# Minibinder variants against a RelE/ParE family toxin

The target was a type II toxin-antitoxin system RelE/ParE family toxin from Alphaproteobacteria.

Target sequence: MAHKIVFRPTAAEDLKQLYLYIAEEAGHDRAGAYLGRIEAACMTLQTFPERGTVRDRVLPGLRIIGFERSAAIAFRVTGDTVEVLRILRRGQDIPDAWPGD

Starting minibinder sequence: MTKEERMLKLLIKAIEKLLAKKNPKAYERLVKKAKKEFEKIKDAEGSLEKVIKLVIKIWAEVVKNVDDEEEFDDVDMKLFKKLQEVVHEQ

All structures and binding outcomes were computed, and none was tested experimentally.

## Step 1: K81→L/Q84→L

Binder variant K81→L/Q84→L was predicted to lower affinity relative to the starting design. Both mutations replaced polar side chains on helix 4 with leucine. Neither design could be placed reliably on the target, so contacts could not explain the loss. The starting sequence remained the working design.

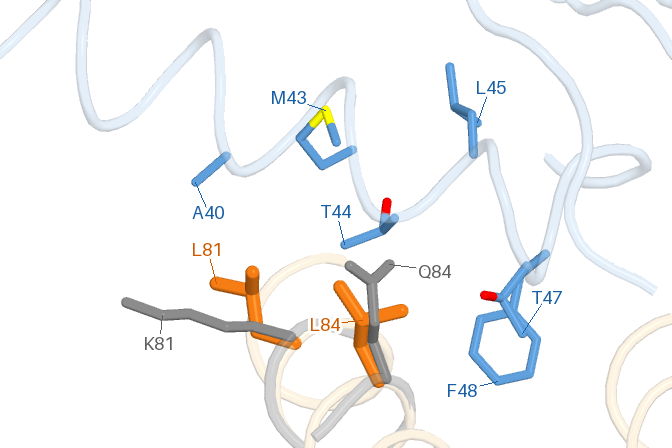
K81→L/Q84→L near target M43, T44, T47 and F48, with old side chains gray, new ones orange and target residues blue. Each close-up shows one of several predicted models, with close polar atoms joined by dashes; the text follows the consensus of the predictions, so the two can differ.

## Step 2: L83→I

For L83→I, the computed verdict was a loss. The mutation moved a side-chain branch closer to the backbone of helix 4, but the binding mode stayed uncertain and offered no explanation. L83 was retained.

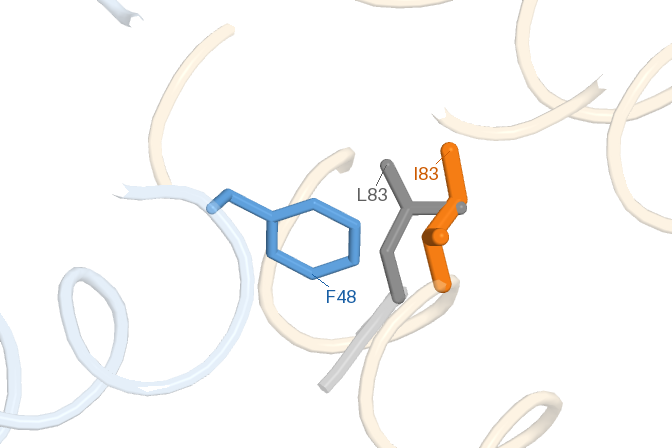
L83→I beside target F48.

## Step 3: H88→Q

The H88→Q variant, set against the working design, was predicted to be a roughly equivalent binder and was not kept. With no dependable placement for either, the result said little about this helix 4 position.

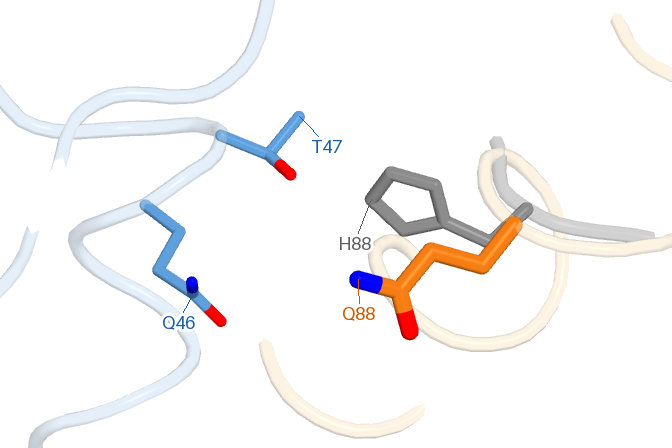
H88→Q with target Q46 and T47.

## Step 4: M77→E

Once M77→E was made, the modeled interaction was greatly strengthened, and a well-defined binding mode appeared. On helix 4, E77 lay against target F67 and hydrogen-bonded to the backbone of target E68. That bond, which suits a carboxylate far better than methionine, may have outweighed repulsion from the same target residue's acidic side chain. The variant became the working design.

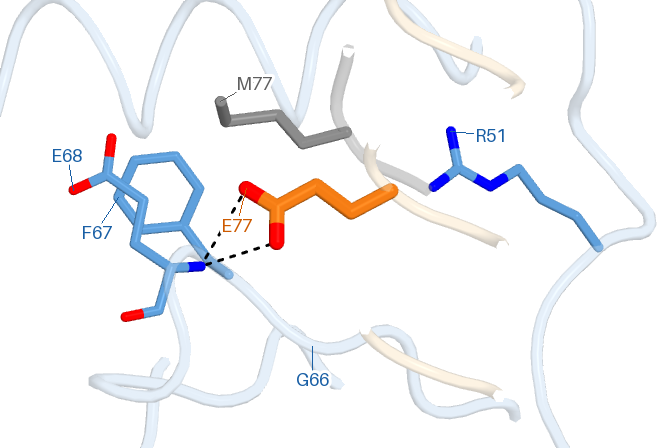
M77→E among target R51, G66, F67 and E68.

## Step 5: V63→R

Variant V63→R was predicted to preserve affinity. On helix 3, valine only grazed target T53, whereas arginine formed a hydrogen bond to it. The cost of ordering a long, flexible side chain may have offset that bond. V63 stayed.

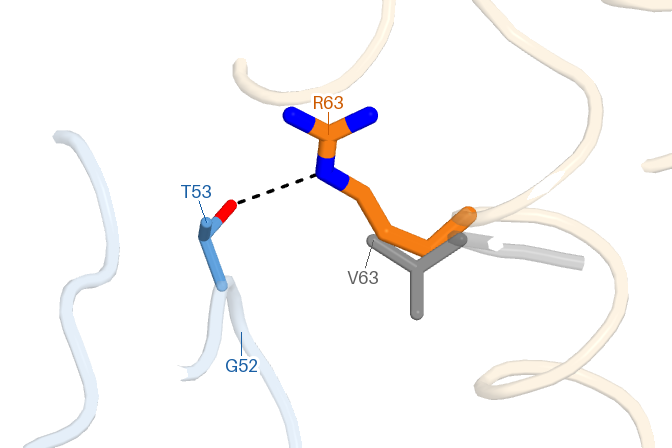
V63→R near target G52 and T53.

## Step 6: D73→L/Q84→Y

The computed verdict on D73→L/Q84→Y was a large gain, and both helix 4 mutations were carried forward. D73 had rested on target G66, while L73 met target T53, I64 and I65. Q84 had contacted target T44, while Y84 also covered target M43 and T47.

Elsewhere, binder E69 gained packing and a hydrogen bond with target T53, binder D76 settled against target R51, and binder E77 no longer sat close to the like charge of target E68. Broader nonpolar contact probably helped, although neither mutation could be credited alone.

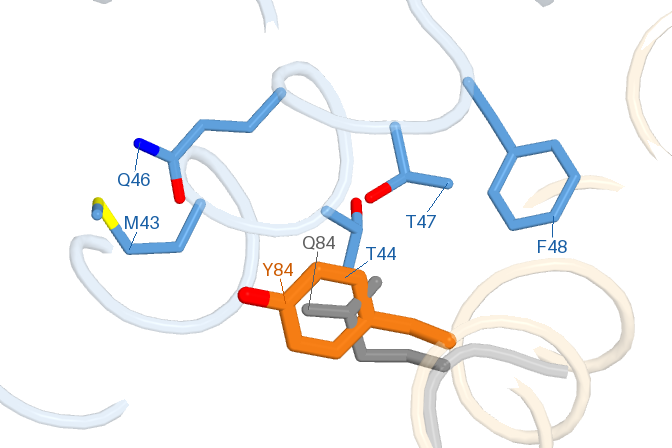
Q84→Y with target M43, T44, Q46, T47 and F48.

## Step 7: F80→Y

Compared with the working design, the F80→Y variant was a weaker predicted binder. Both rings lay against target F48 and R51 from helix 4, so the contacts did not explain the difference. The added hydroxyl may have been costly to bury. F80 was retained.

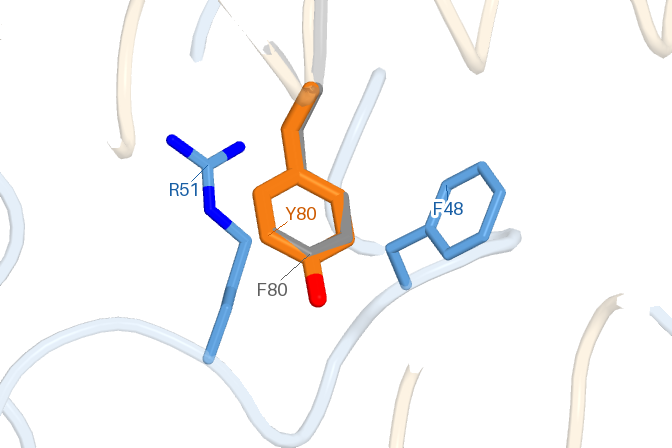
F80→Y beside target F48 and R51.

## Step 8: E69→I

With E69→I in place, the modeled interaction was about as strong as before. Isoleucine kept this helix 4 position against target T53 but gave up the hydrogen bond to it and a salt bridge with target R55. Binder L73 also lost contact with target I64. The glutamate's polar bonds apparently brought little net benefit, but the mutation was not adopted.

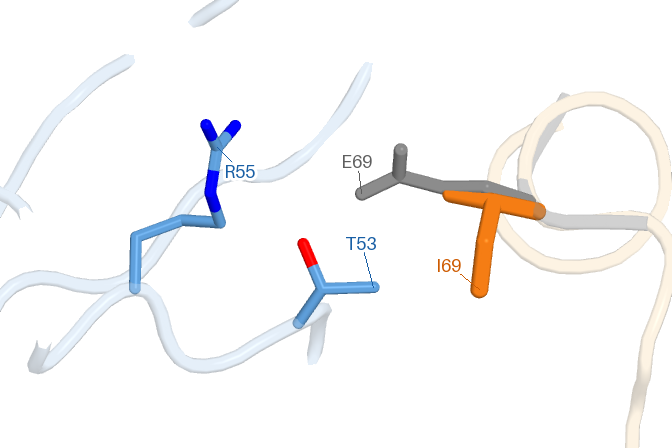
E69→I with target T53 and R55.

## Step 9: L73→V

Variant L73→V was predicted to lower affinity and was set aside. Leucine had reached target T53, I64 and I65, whereas the shorter valine only brushed target G66. The hydrogen bond from binder E69 to target T53 and the packing of binder D76 against target R51 also disappeared. The site seemed to need reach as well as hydrophobicity.

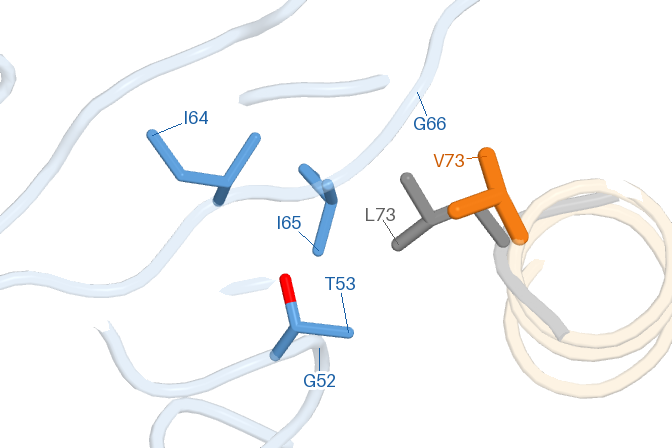
L73→V among target T53, I64, I65 and G66.

## Step 10: I52→Y

For I52→Y, the computed verdict was a gain. On helix 3, tyrosine kept the contacts with target T47 and F48, reached target M1 and hydrogen-bonded to the backbone of target T47, which an isoleucine side chain cannot do. These additions apparently outweighed the packing that binder M7 and I56 lost against target F48. Y52 entered the working design.

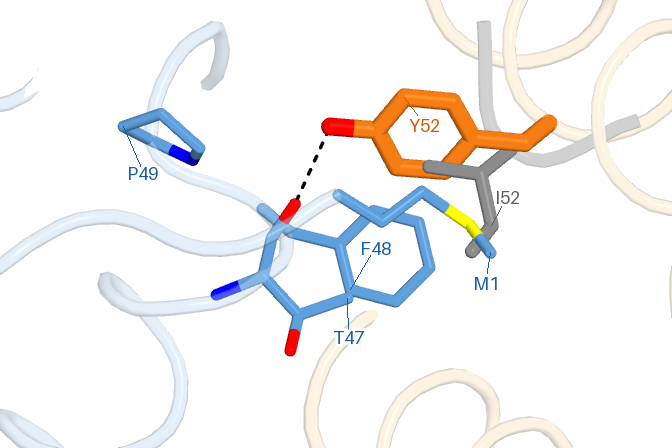
I52→Y with target M1, T47, F48 and P49.

## Step 11: D76→N/Y84→D

The D76→N/Y84→D variant was predicted to bind far more weakly than the working design and was discarded. It could no longer be positioned reliably. On helix 4, D76 had packed and formed a salt bridge with target R51 while hydrogen-bonding to the backbone of target G52, and Y84 had covered target T44 and T47. Neutralizing the first site, putting a small charged group in the second, or both could have been responsible.

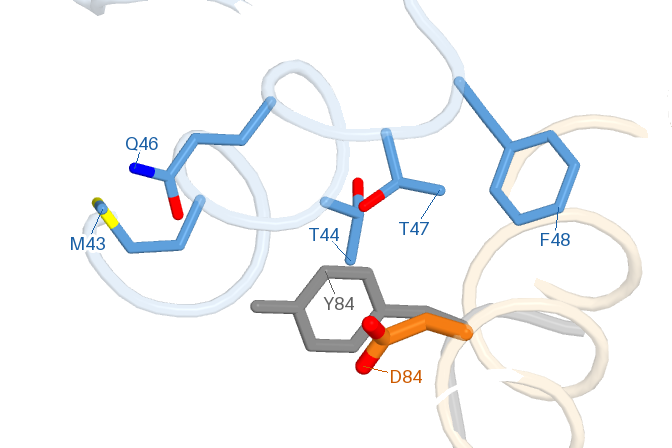
Y84→D, laid onto the earlier design's pose, near target M43, T44, T47 and F48.

## Step 12: Y52→L/D76→Q

Once Y52→L/D76→Q was introduced, the predicted interaction was severely undermined, and the binding mode became uncertain. L52 lacked tyrosine's ring and hydrogen-bonding hydroxyl, and Q76 had no charge to pair with target R51. This variant and the previous one both neutralized binder position 76, which suggested a role for its charge without isolating it. Neither mutation was kept.

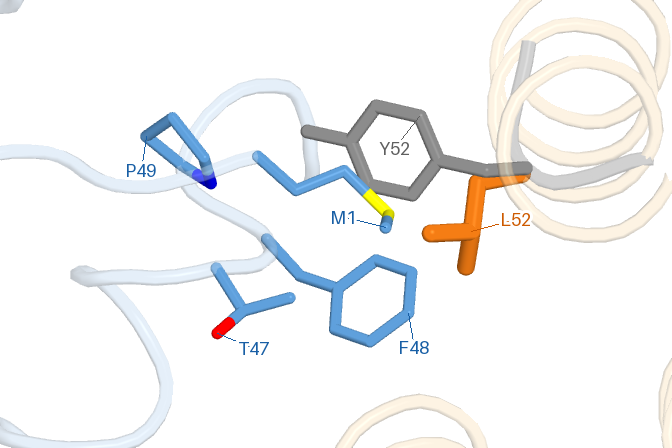
Y52→L, laid onto the earlier design's pose, near target M1, T47, F48 and P49.

## Step 13: I56→Q

Variant I56→Q was predicted to leave affinity about unchanged. On helix 3, glutamine kept the contact with target E50, bonded to its backbone and reached target F48. Binder M7 regained target F48 and binder Y84 hydrogen-bonded to target Q46, while binder Y52 lost target M1. The extra contacts brought no evident advantage, and I56 stayed.

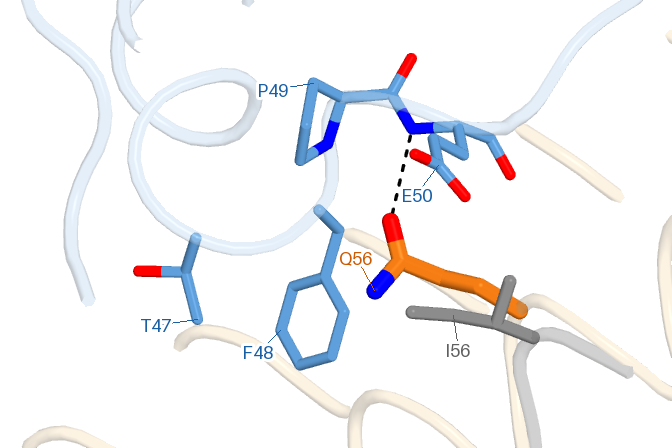
I56→Q beside target F48, P49 and E50.

## Step 14: Y84→R/H88→F

The computed verdict on Y84→R/H88→F was a large loss, and the pair was dropped. R84 still touched target T44 but exchanged target T47 for F48. F88 rested on target T47 and F48 without histidine's hydrogen bond to the threonine. Binder Y52 also lost its hold on target T47, and binder E70 its salt bridge with target R69. Disruption around target T47 was a plausible cause, though the two mutations were not separated.

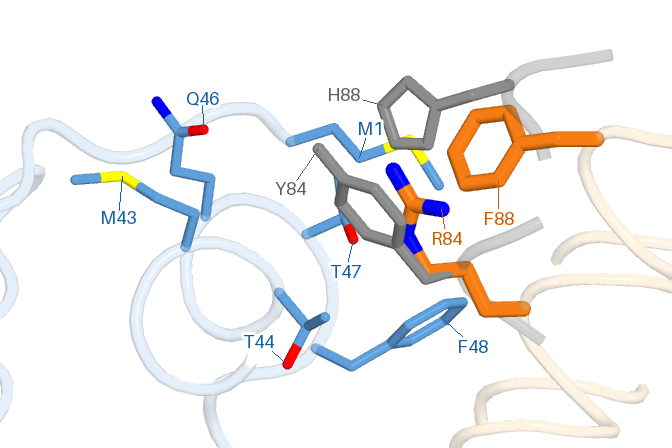
Y84→R/H88→F with target T44, Q46, T47 and F48.

## Step 15: F80→L

Set against the working design, the F80→L variant was a far weaker predicted binder. Leucine still touched target F48 and R51, and binder V63 gained contact with target T53. However, packing was lost between binder D76 and target R51 and between binder Y84 and target T47, as was the salt bridge from binder E70 to target R69. The smaller side chain may have changed how helix 4 sat. F80 was kept.

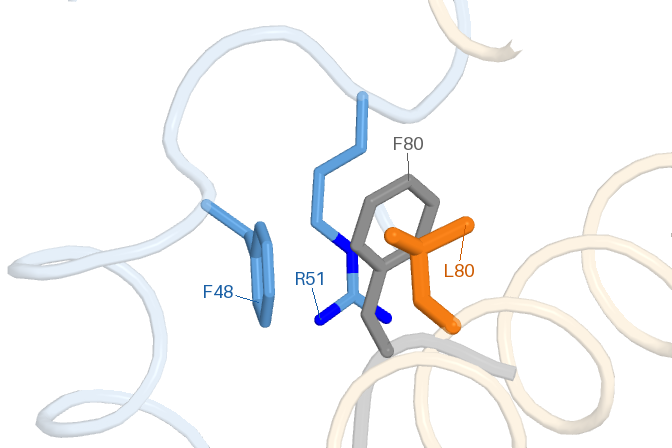
F80→L near target F48 and R51.

## Step 16: I56→V/D76→E

After I56→V/D76→E, the modeled interaction was weakened, and neither mutation was retained. V56 still contacted target E50. E76 stayed against target R51 and bonded to the backbone of target G52, but the salt bridge was gone, and binder L73 lost target I64. The longer acid may have fitted less well, although an effect of V56 could not be excluded.

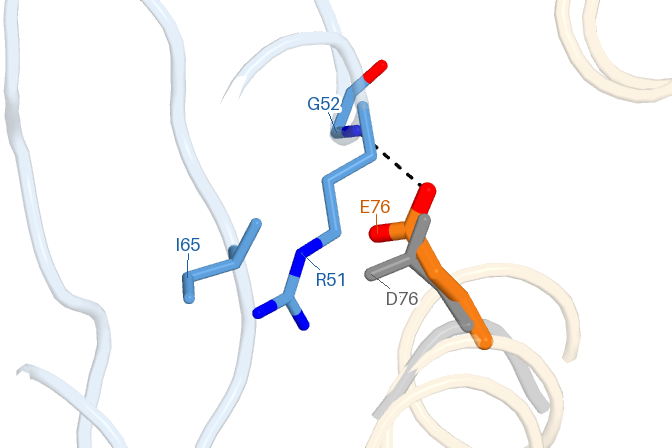
D76→E with target R51, G52 and I65.

## Step 17: M7→R/F80→W

Variant M7→R/F80→W was predicted to lower affinity sharply and was rejected. On helix 1, M7 had only skimmed target F48, and R7 made no persistent contact. W80 remained against target F48 and R51, but binder D76 lost its packing and salt bridge with that arginine, and binder Y52 its packing against target T47. Crowding by the larger ring was a plausible but unisolated cause.

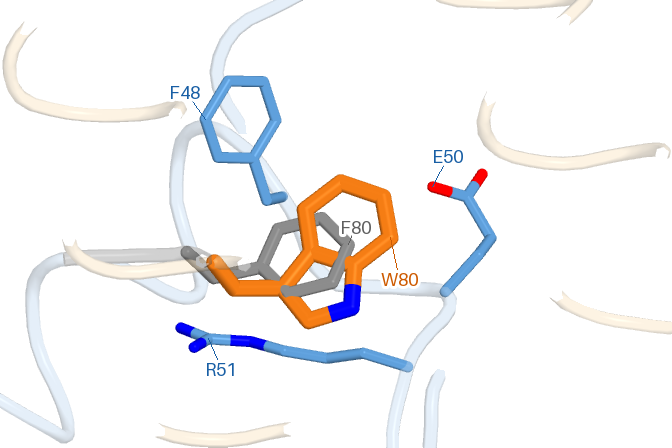
F80→W among target F48, E50 and R51.

## Step 18: I56→L/H88→F

For I56→L/H88→F, the computed verdict was a large loss, leaving the working design unchanged. L56 preserved the contact with target E50, while F88 replaced the hydrogen bond to target T47 with packing alone. Both variants carrying F88 fared very poorly, which pointed to a preference for a polar group there, though each had a second mutation.

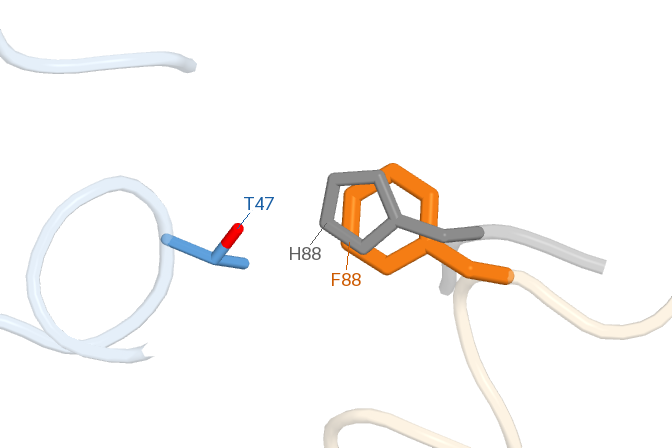
H88→F beside target T47.

## Final design: I52→Y/D73→L/M77→E/Q84→Y

The best design overall was the one from step 10. It had a confidently modeled interface and was predicted to bind far better than the start.

Final sequence: MTKEERMLKLLIKAIEKLLAKKNPKAYERLVKKAKKEFEKIKDAEGSLEKVYKLVIKIWAEVVKNVDDEEEFLDVDEKLFKKLYEVVHEQ

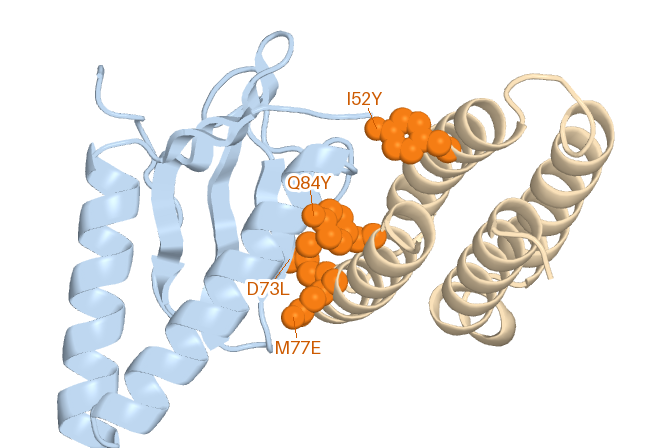
The final complex, with the target pale blue, the binder pale orange and side chains that differ from the start as orange spheres.

The predictions favored an interface carried by binder helix 4, supported from helix 3 by a tyrosine at position 52 that both packed and hydrogen-bonded at target T47. For packing, they favored a leucine at 73 reaching target I64 and I65, a phenylalanine at 80 against target F48 and R51, and a tyrosine at 84 over target T44 and T47. Binder L83 and V87 further enclosed target F48.

The favored polar groups were a glutamate at 77 for the backbone of target E68 and, on the evidence of paired mutations, an aspartate at 76 for target R51 and a hydrogen-bonding residue such as histidine at 88 for target T47. Binder E70 and D74 paired with target R69, and the former also with target R90, but neither was varied. Binder positions 56, 63 and 69 each tolerated a substitution without gain.

The predictions argued against shortening L73 or replacing F80 with a smaller or hydroxylated side chain. Less certainly, they disfavored tryptophan at 80, a neutral or longer residue at 76, a charge at 84 and phenylalanine at 88.